Nanobody variants against naphthalene 1,2-dioxygenase

The target, from naphthalene 1,2-dioxygenase of Pseudomonadota: MSGDWIDVAAQTDLPDNDVVAVRAGNGEIALYAVDGTVYATDNVCTHGNARLCDGFLEGAEIECPLHQGRFDVRTGQALCAPLTDDLRTYPVKIADGRVFVQVG

The starting nanobody, numbered sequentially rather than by an antibody scheme: QVQLVESGGALVQPGGSLRLSCAASGFTFSTYSMRWYRQAPGKEREWVAGIVVIYDTTSYEDSVKGRFTISRDDARNTVYLQMNSLKPEDTAVYYCAAKRLPLSPGEGPLYYWGQGTQVTVSS

Predicted starting complex, target first:
Amino acid sequence: MSGDWIDVAAQTDLPDNDVVAVRAGNGEIALYAVDGTVYATDNVCTHGNARLCDGFLEGAEIECPLHQGRFDVRTGQALCAPLTDDLRTYPVKIADGRVFVQVG
Amino acid sequence: QVQLVESGGALVQPGGSLRLSCAASGFTFSTYSMRWYRQAPGKEREWVAGIVVIYDTTSYEDSVKGRFTISRDDARNTVYLQMNSLKPEDTAVYYCAAKRLPLSPGEGPLYYWGQGTQVTVSS
Repeated sequence: MSGDWIDVAAQTDLPDNDVVAVRAGNGEIALYAVDGTVYATDNVCTHGNARLCDGFLEGAEIECPLHQGRFDVRTGQALCAPLTDDLRTYPVKIADGRVFVQVG
Repeated sequence: QVQLVESGGALVQPGGSLRLSCAASGFTFSTYSMRWYRQAPGKEREWVAGIVVIYDTTSYEDSVKGRFTISRDDARNTVYLQMNSLKPEDTAVYYCAAKRLPLSPGEGPLYYWGQGTQVTVSS
């Protein structure tokens, strides 16, 4: 099965320069609006059981609300020692004012 | 109705300190991320500090780390921003905001905003 594009939100529901959580299949995905571009990662921080949508986005860096680790939302790259695991990212497309994420 | 009222803004000299207050009503802190933002003349509003009650954690933008402290007083339903070692570039209108948790697209307002309080750092 190729990865499916899932309609997860209206583009107008995404706050500028912030993060929200959406459901995509059986998982929860964080969506980030960074200067008009939308990115997607898993919503659970790889270092601990915290939801990234509850954290703080500064530029393209999301800070986990539990242990203040930071990730680049565009690549998933963990940016702070001692973080060892990157976030999984997902392709995003915008069509007809809707946000789609490819999972699978 | 959620209402946020900031106070404590003043004119101070460089190196000085101020404590801002944000009195809140109409909500339970545990369902919100409480935040301070600022907007300098001619610039866009920027995030300064936040507190997430359910994690009991605080976070700061890089330029204020070590100088600013966000805190809360649940008995007074109030959030504070203690600002030390103030610099001219800290001059701005400071806004308190509440962002609702958990967030989903399409639910009611994501943000409630206060009216702002002016901080001026000048000799």

All structures and binding outcomes here were computed, not measured.

In the first trial, changing the binder's threonine 57 to glycine was predicted to leave binding about the same. In CDR2, Thr57 had hydrogen-bonded to the backbone of target Pro65 and rested against Pro65 and Leu66, whereas glycine only grazed the target. Those contacts appeared dispensable, and the starting design remained the incumbent.

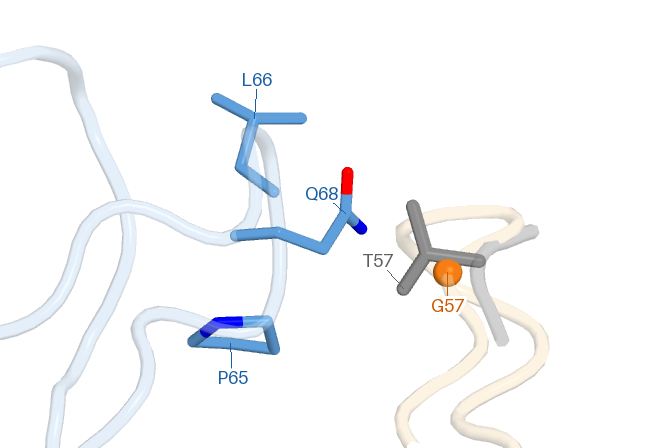
Threonine 57 to glycine, with the old side chain in gray, the new in orange and target Pro65, Leu66 and Gln68 in blue. The close-ups each come from a single predicted structure, whose polar contacts are dashed; the text goes by what most predictions agree on, which may be fewer bonds.

For isoleucine 54 to threonine with tyrosine 55 to phenylalanine, the computed call was far worse. In CDR2, Ile54 had hardly reached the target, but Tyr55 had lain against target Ala50, Asp54, Pro65 and Leu66, hydrogen-bonding to Asp54 and the Arg51 backbone. The variant could not be placed reliably. Losing the tyrosine hydroxyl was a plausible cause, though neither mutation was tested alone.

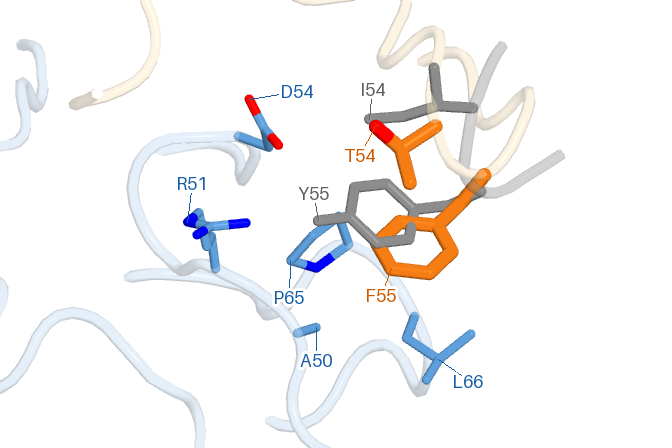
Tyrosine 55 to phenylalanine and isoleucine 54 to threonine, near target Arg51, Asp54 and Pro65.

With proline 102 to serine and tyrosine 111 to arginine, both in CDR3, the predicted interaction benefited. Binder position 102 stayed at the fringe, near target Arg51. Tyr111 had touched target Pro15 and hydrogen-bonded to Asp18; arginine formed a salt bridge with that aspartate and a hydrogen bond to the target's Asp16 backbone. Charge pairing on this acidic patch probably helped, although the serine may also have contributed. Both mutations were carried forward.

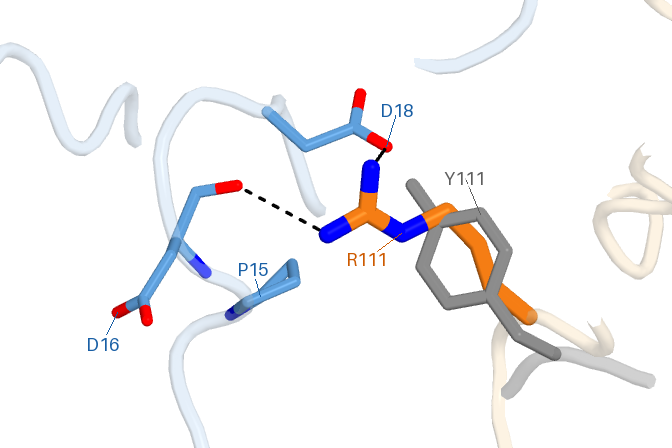
Tyrosine 111 to arginine, beside target Pro15, Asp16 and Asp18.

Changing leucine 103 to arginine in the new incumbent was expected to weaken binding. This CDR3 residue traded its contact with target Arg51 for a backbone hydrogen bond to Ala21. Meanwhile, binder Arg35 left target Asp18 and Gly55 for Glu58 and Glu63, suggesting a disturbance well beyond the mutated loop.

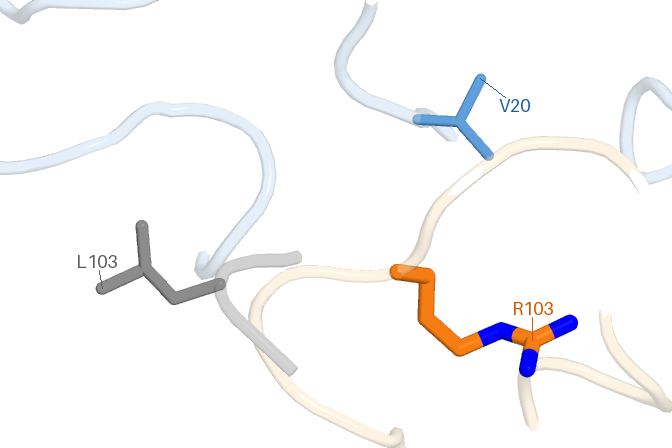
Leucine 103 to arginine, with target Val20.

For glycine 50 to asparagine with tyrosine 55 to threonine, the prediction came out far worse. In CDR2, Gly50 had sat just within reach of target Phe56, and the variant had no dependable binding position. Asparagine may have crowded that ring, or threonine may have been too short to cover the surface under binder Tyr55.

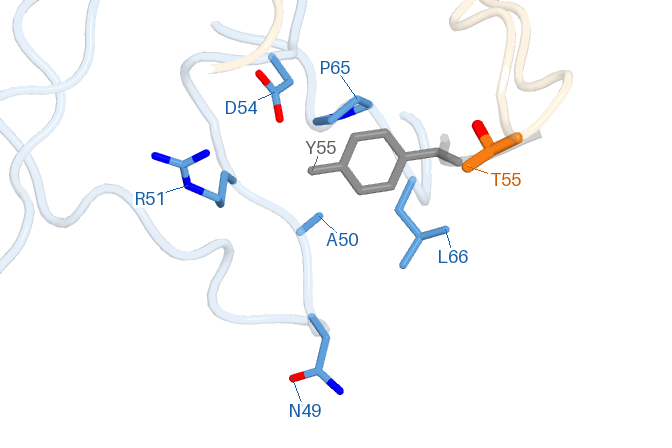
Tyrosine 55 to threonine, near target Ala50, Asp54, Pro65 and Leu66.

The modelled interaction between the target and the proline 105 to valine variant improved. The incumbent's CDR3 proline had made no consistent contact. Valine nestled against target Ala9, Asp13 and Val22 and formed a backbone hydrogen bond with Ala21. Unlike proline, valine has a backbone NH and favors extended conformations, which probably suited this target strand. Elsewhere, binder Thr58 and Tyr60 gained backbone hydrogen bonds to the target, while Tyr55 lost its bonds to target Arg51 and Asp54. This variant became the incumbent.

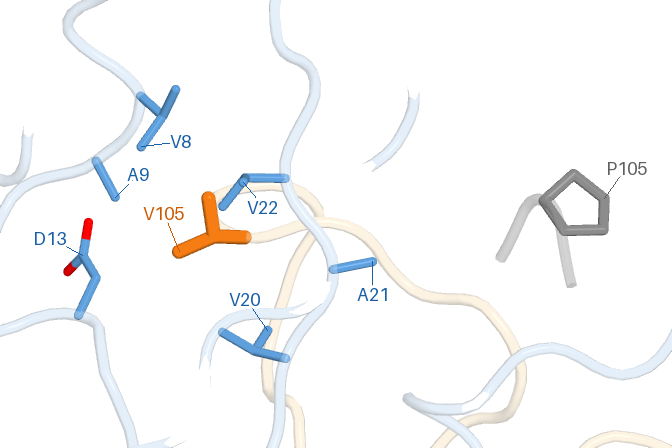
Proline 105 to valine, among target Ala9, Asp13, Ala21 and Val22.

Mutating leucine 103 to aspartate was predicted to make binding weaker. Neither residue did more than brush the target. Binder Tyr55 recovered its hydrogen bonds, but Val105 and Tyr60 lost their backbone bonds to target Ala21 and Arg70, respectively. Since both charges fared poorly at binder position 103, leucine may have served to shape the loop.

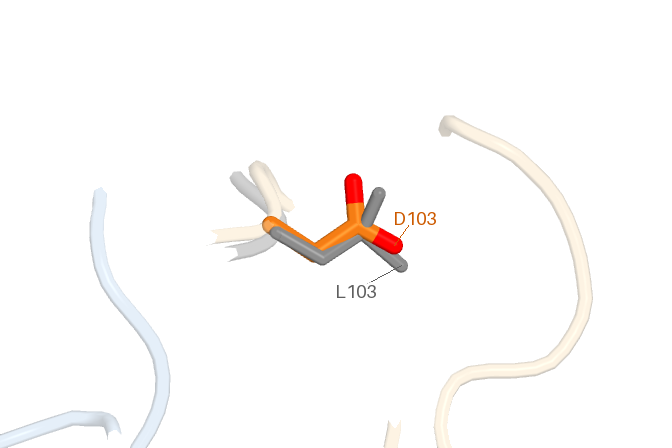
Leucine 103 to aspartate, with no target residue near enough to show.

For tyrosine 55 to methionine with lysine 99 to alanine, the computed verdict was far worse. Binder Tyr55 had covered target Ala50, Pro65 and Leu66, while Lys99 in CDR3 had paired with target Asp18 and hydrogen-bonded to the Val19 and Cys53 backbones. With both ring and charge removed, no trustworthy complex emerged, and the two losses could not be separated.

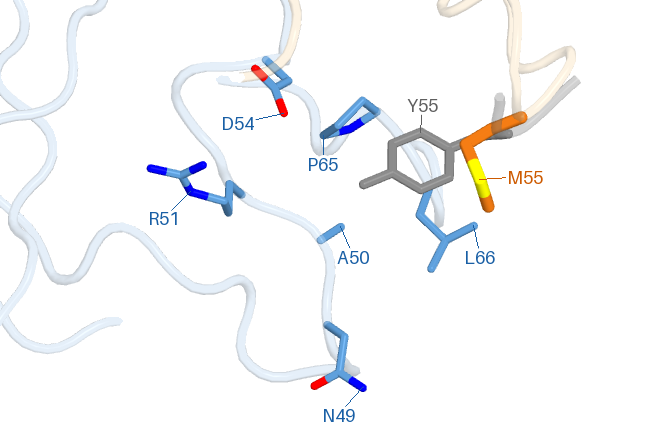
Tyrosine 55 to methionine, near target Ala50, Pro65 and Leu66.

With serine 59 to leucine and leucine 101 to lysine, the predicted interaction suffered badly. Ser59 in CDR2 had touched target Phe56 and hydrogen-bonded to Glu63; leucine lost both interactions and lay against Gly55, Glu63, Pro65 and Gln68. In CDR3, lysine kept the contact with target Asp54, adding a salt bridge there and a backbone bond to Ala21. The binder shifted, however, and its Val52 left target Phe56. The new bonds apparently could not offset that displacement.

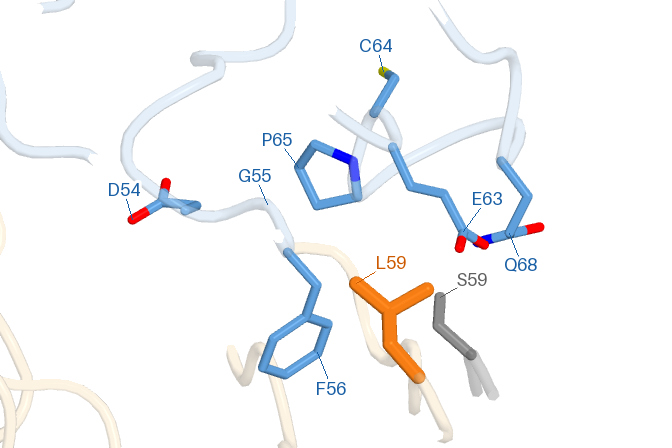
Serine 59 to leucine, among target Phe56, Glu63, Pro65 and Gln68.

Changing arginine 35 to glutamine and threonine 57 to asparagine was expected to weaken binding greatly. Arg35 in CDR1 had formed a salt bridge with target Asp18, hydrogen-bonded to the Gly55 backbone and leaned on Phe56; glutamine kept only the last contact. Binder Asn57 retained the bond to target Pro65 and added one to Gln68, so the missing arginine seemed the likelier cause, though this trial did not isolate it.

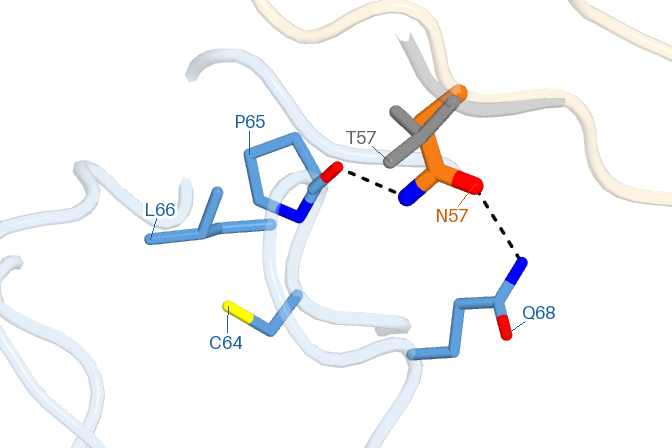
Threonine 57 to asparagine, beside target Pro65, Leu66 and Gln68.

For serine 104 to phenylalanine, the computed call was better. The CDR3 serine had scarcely reached target Ala21 and Glu28, whereas the ring spread across Ala21, Val22, Arg23, Glu28 and Arg51. Binder Glu107 also gained a salt bridge with target Arg23. Long charged side chains offer nonpolar stems, and burying these probably favored an aromatic ring. The mutation joined the incumbent.

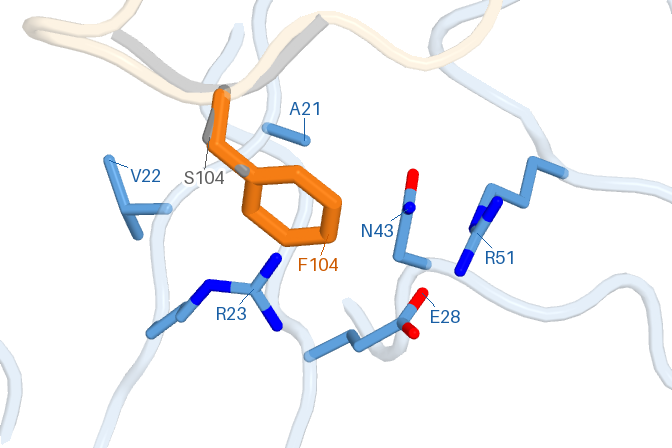
Serine 104 to phenylalanine, among target Ala21, Val22, Arg23, Glu28 and Arg51.

With glycine 50 to alanine and valine 105 to isoleucine, the modelled interaction suffered. Alanine pressed on target Phe56, and isoleucine kept valine's contacts with target Ala9, Asp13, Val20, Ala21 and Val22. The contacts did not explain the decline, although either added carbon might have overfilled a snug site.

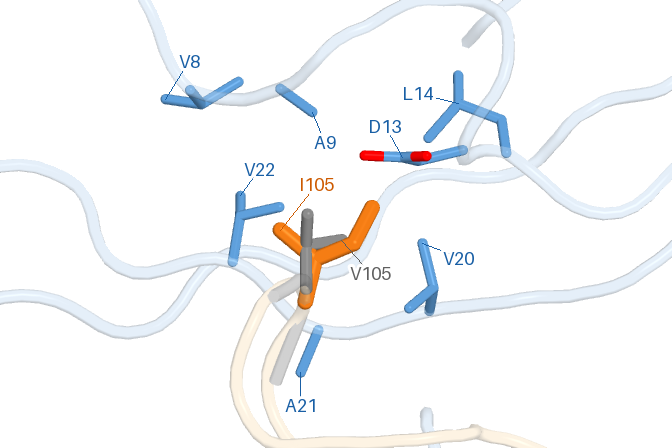
Valine 105 to isoleucine, among target Ala9, Asp13, Val20 and Val22.

Mutating arginine 35 to methionine was predicted to make binding far weaker. In this incumbent, Arg35 no longer paired with target Asp18 but still bonded to the Gly55 backbone and lay against Phe56. Methionine offered length without a charge or hydrogen-bond donor, and the variant found no reliable position on the target.

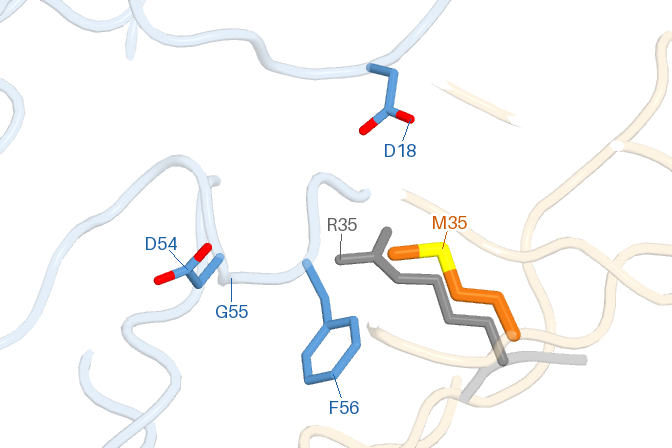
Arginine 35 to methionine, near target Asp18, Gly55 and Phe56.

For leucine 101 to methionine, the prediction showed essentially no difference. Both side chains rested against target Asp54, suggesting that this CDR3 site tolerated a similarly sized nonpolar residue. The incumbent kept its leucine.

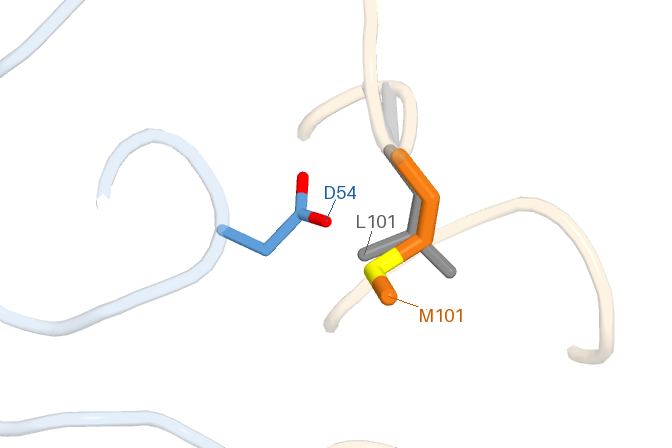
Leucine 101 to methionine, beside target Asp54.

The predicted interaction between the target and the threonine 57 to leucine variant weakened. Leucine still touched target Leu66 but lost the Pro65 hydrogen bond and the Gln68 contact, and binder Asp62 lost its salt bridge to target Arg70. Glycine had earlier given up the same hydrogen bond without evident cost, so leucine's bulk was the more plausible problem.

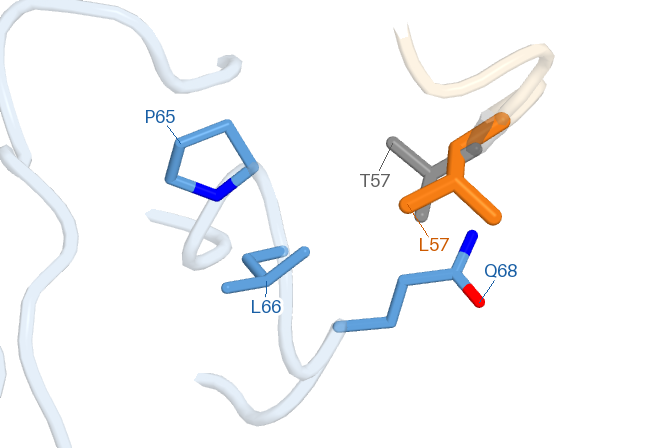
Threonine 57 to leucine, beside target Pro65, Leu66 and Gln68.

Changing phenylalanine 104 to valine and glutamate 107 to tyrosine was expected to weaken binding sharply. Valine reached target Ala21 and Val22 but fell short of Arg23, Glu28 and Arg51. Tyrosine gave up the salt bridge to target Arg23 and found no lasting contact. Both CDR3 mutations withdrew from the same patch, and either could have contributed.

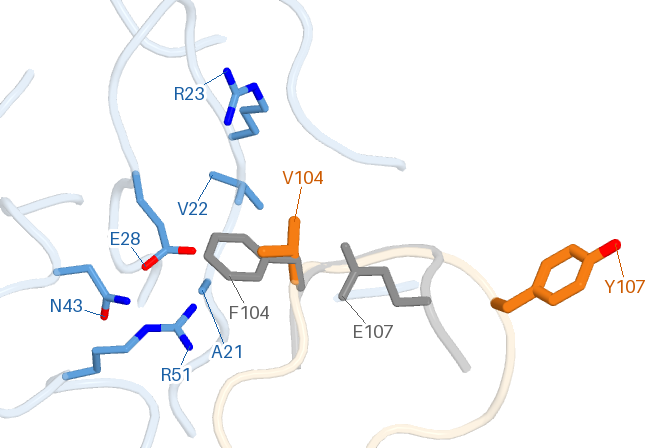
Phenylalanine 104 to valine and glutamate 107 to tyrosine, near target Ala21, Val22, Arg23 and Glu28.

For arginine 35 to leucine, the computed verdict was far worse. Leucine stayed against target Phe56 but could not bond to Gly55, and binder Glu44 and Ser102 lost hydrogen bonds to target Asn17 and Arg51, respectively. Together with the methionine and glutamine variants, this suggested a need for arginine's long reach and charged, hydrogen-bonding tip.

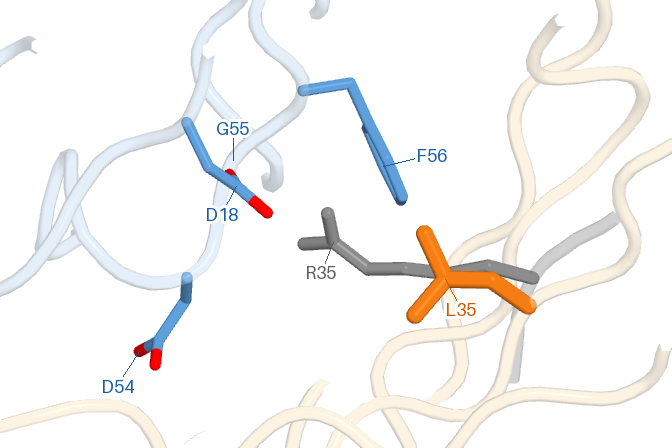
Arginine 35 to leucine, near target Asp18, Gly55 and Phe56.

The best design overall carried proline 102 to serine, serine 104 to phenylalanine, proline 105 to valine and tyrosine 111 to arginine, all in CDR3. It was predicted to bind far better than the start, with a confidently modelled interface.

Its sequence: QVQLVESGGALVQPGGSLRLSCAASGFTFSTYSMRWYRQAPGKEREWVAGIVVIYDTTSYEDSVKGRFTISRDDARNTVYLQMNSLKPEDTAVYYCAAKRLSLFVGEGPLRYWGQGTQVTVSS

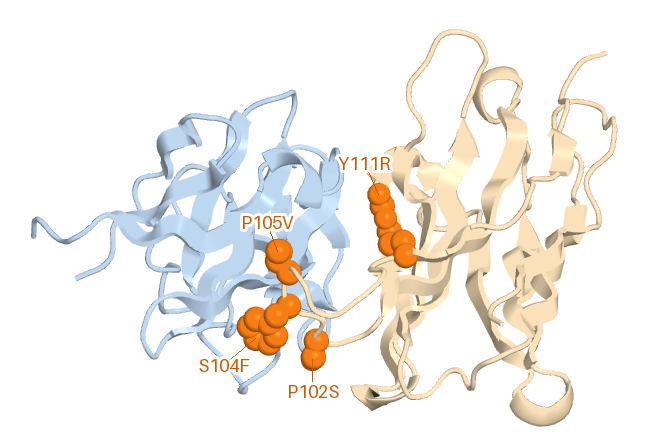
The whole final complex, with the target in pale blue, the binder in pale orange and the side chains that differ from the start as orange spheres.

The predictions favored a CDR3 fitted along the target strand from Val20 to Arg23, with a large aromatic at binder position 104, a valine with a free backbone NH at 105, and Glu107 facing target Arg23. They also favored positive charge near target Asp18, supplied by binder Lys99 and Arg111, and a tyrosine at binder position 55 over target Ala50, Pro65 and Leu66. The evidence for binder positions 55, 99, 107 and 111 came only from paired mutations. The clearest preference was for binder Arg35 against target Gly55 and Phe56, while binder position 101 accepted either leucine or methionine.

On the binder, the predictions argued against replacing Arg35 and against proline at 105, either charge at 103 or a bulky nonpolar residue at 57. Less certainly, because those mutations came in pairs, they also discouraged enlarging Gly50, Ser59 or Val105.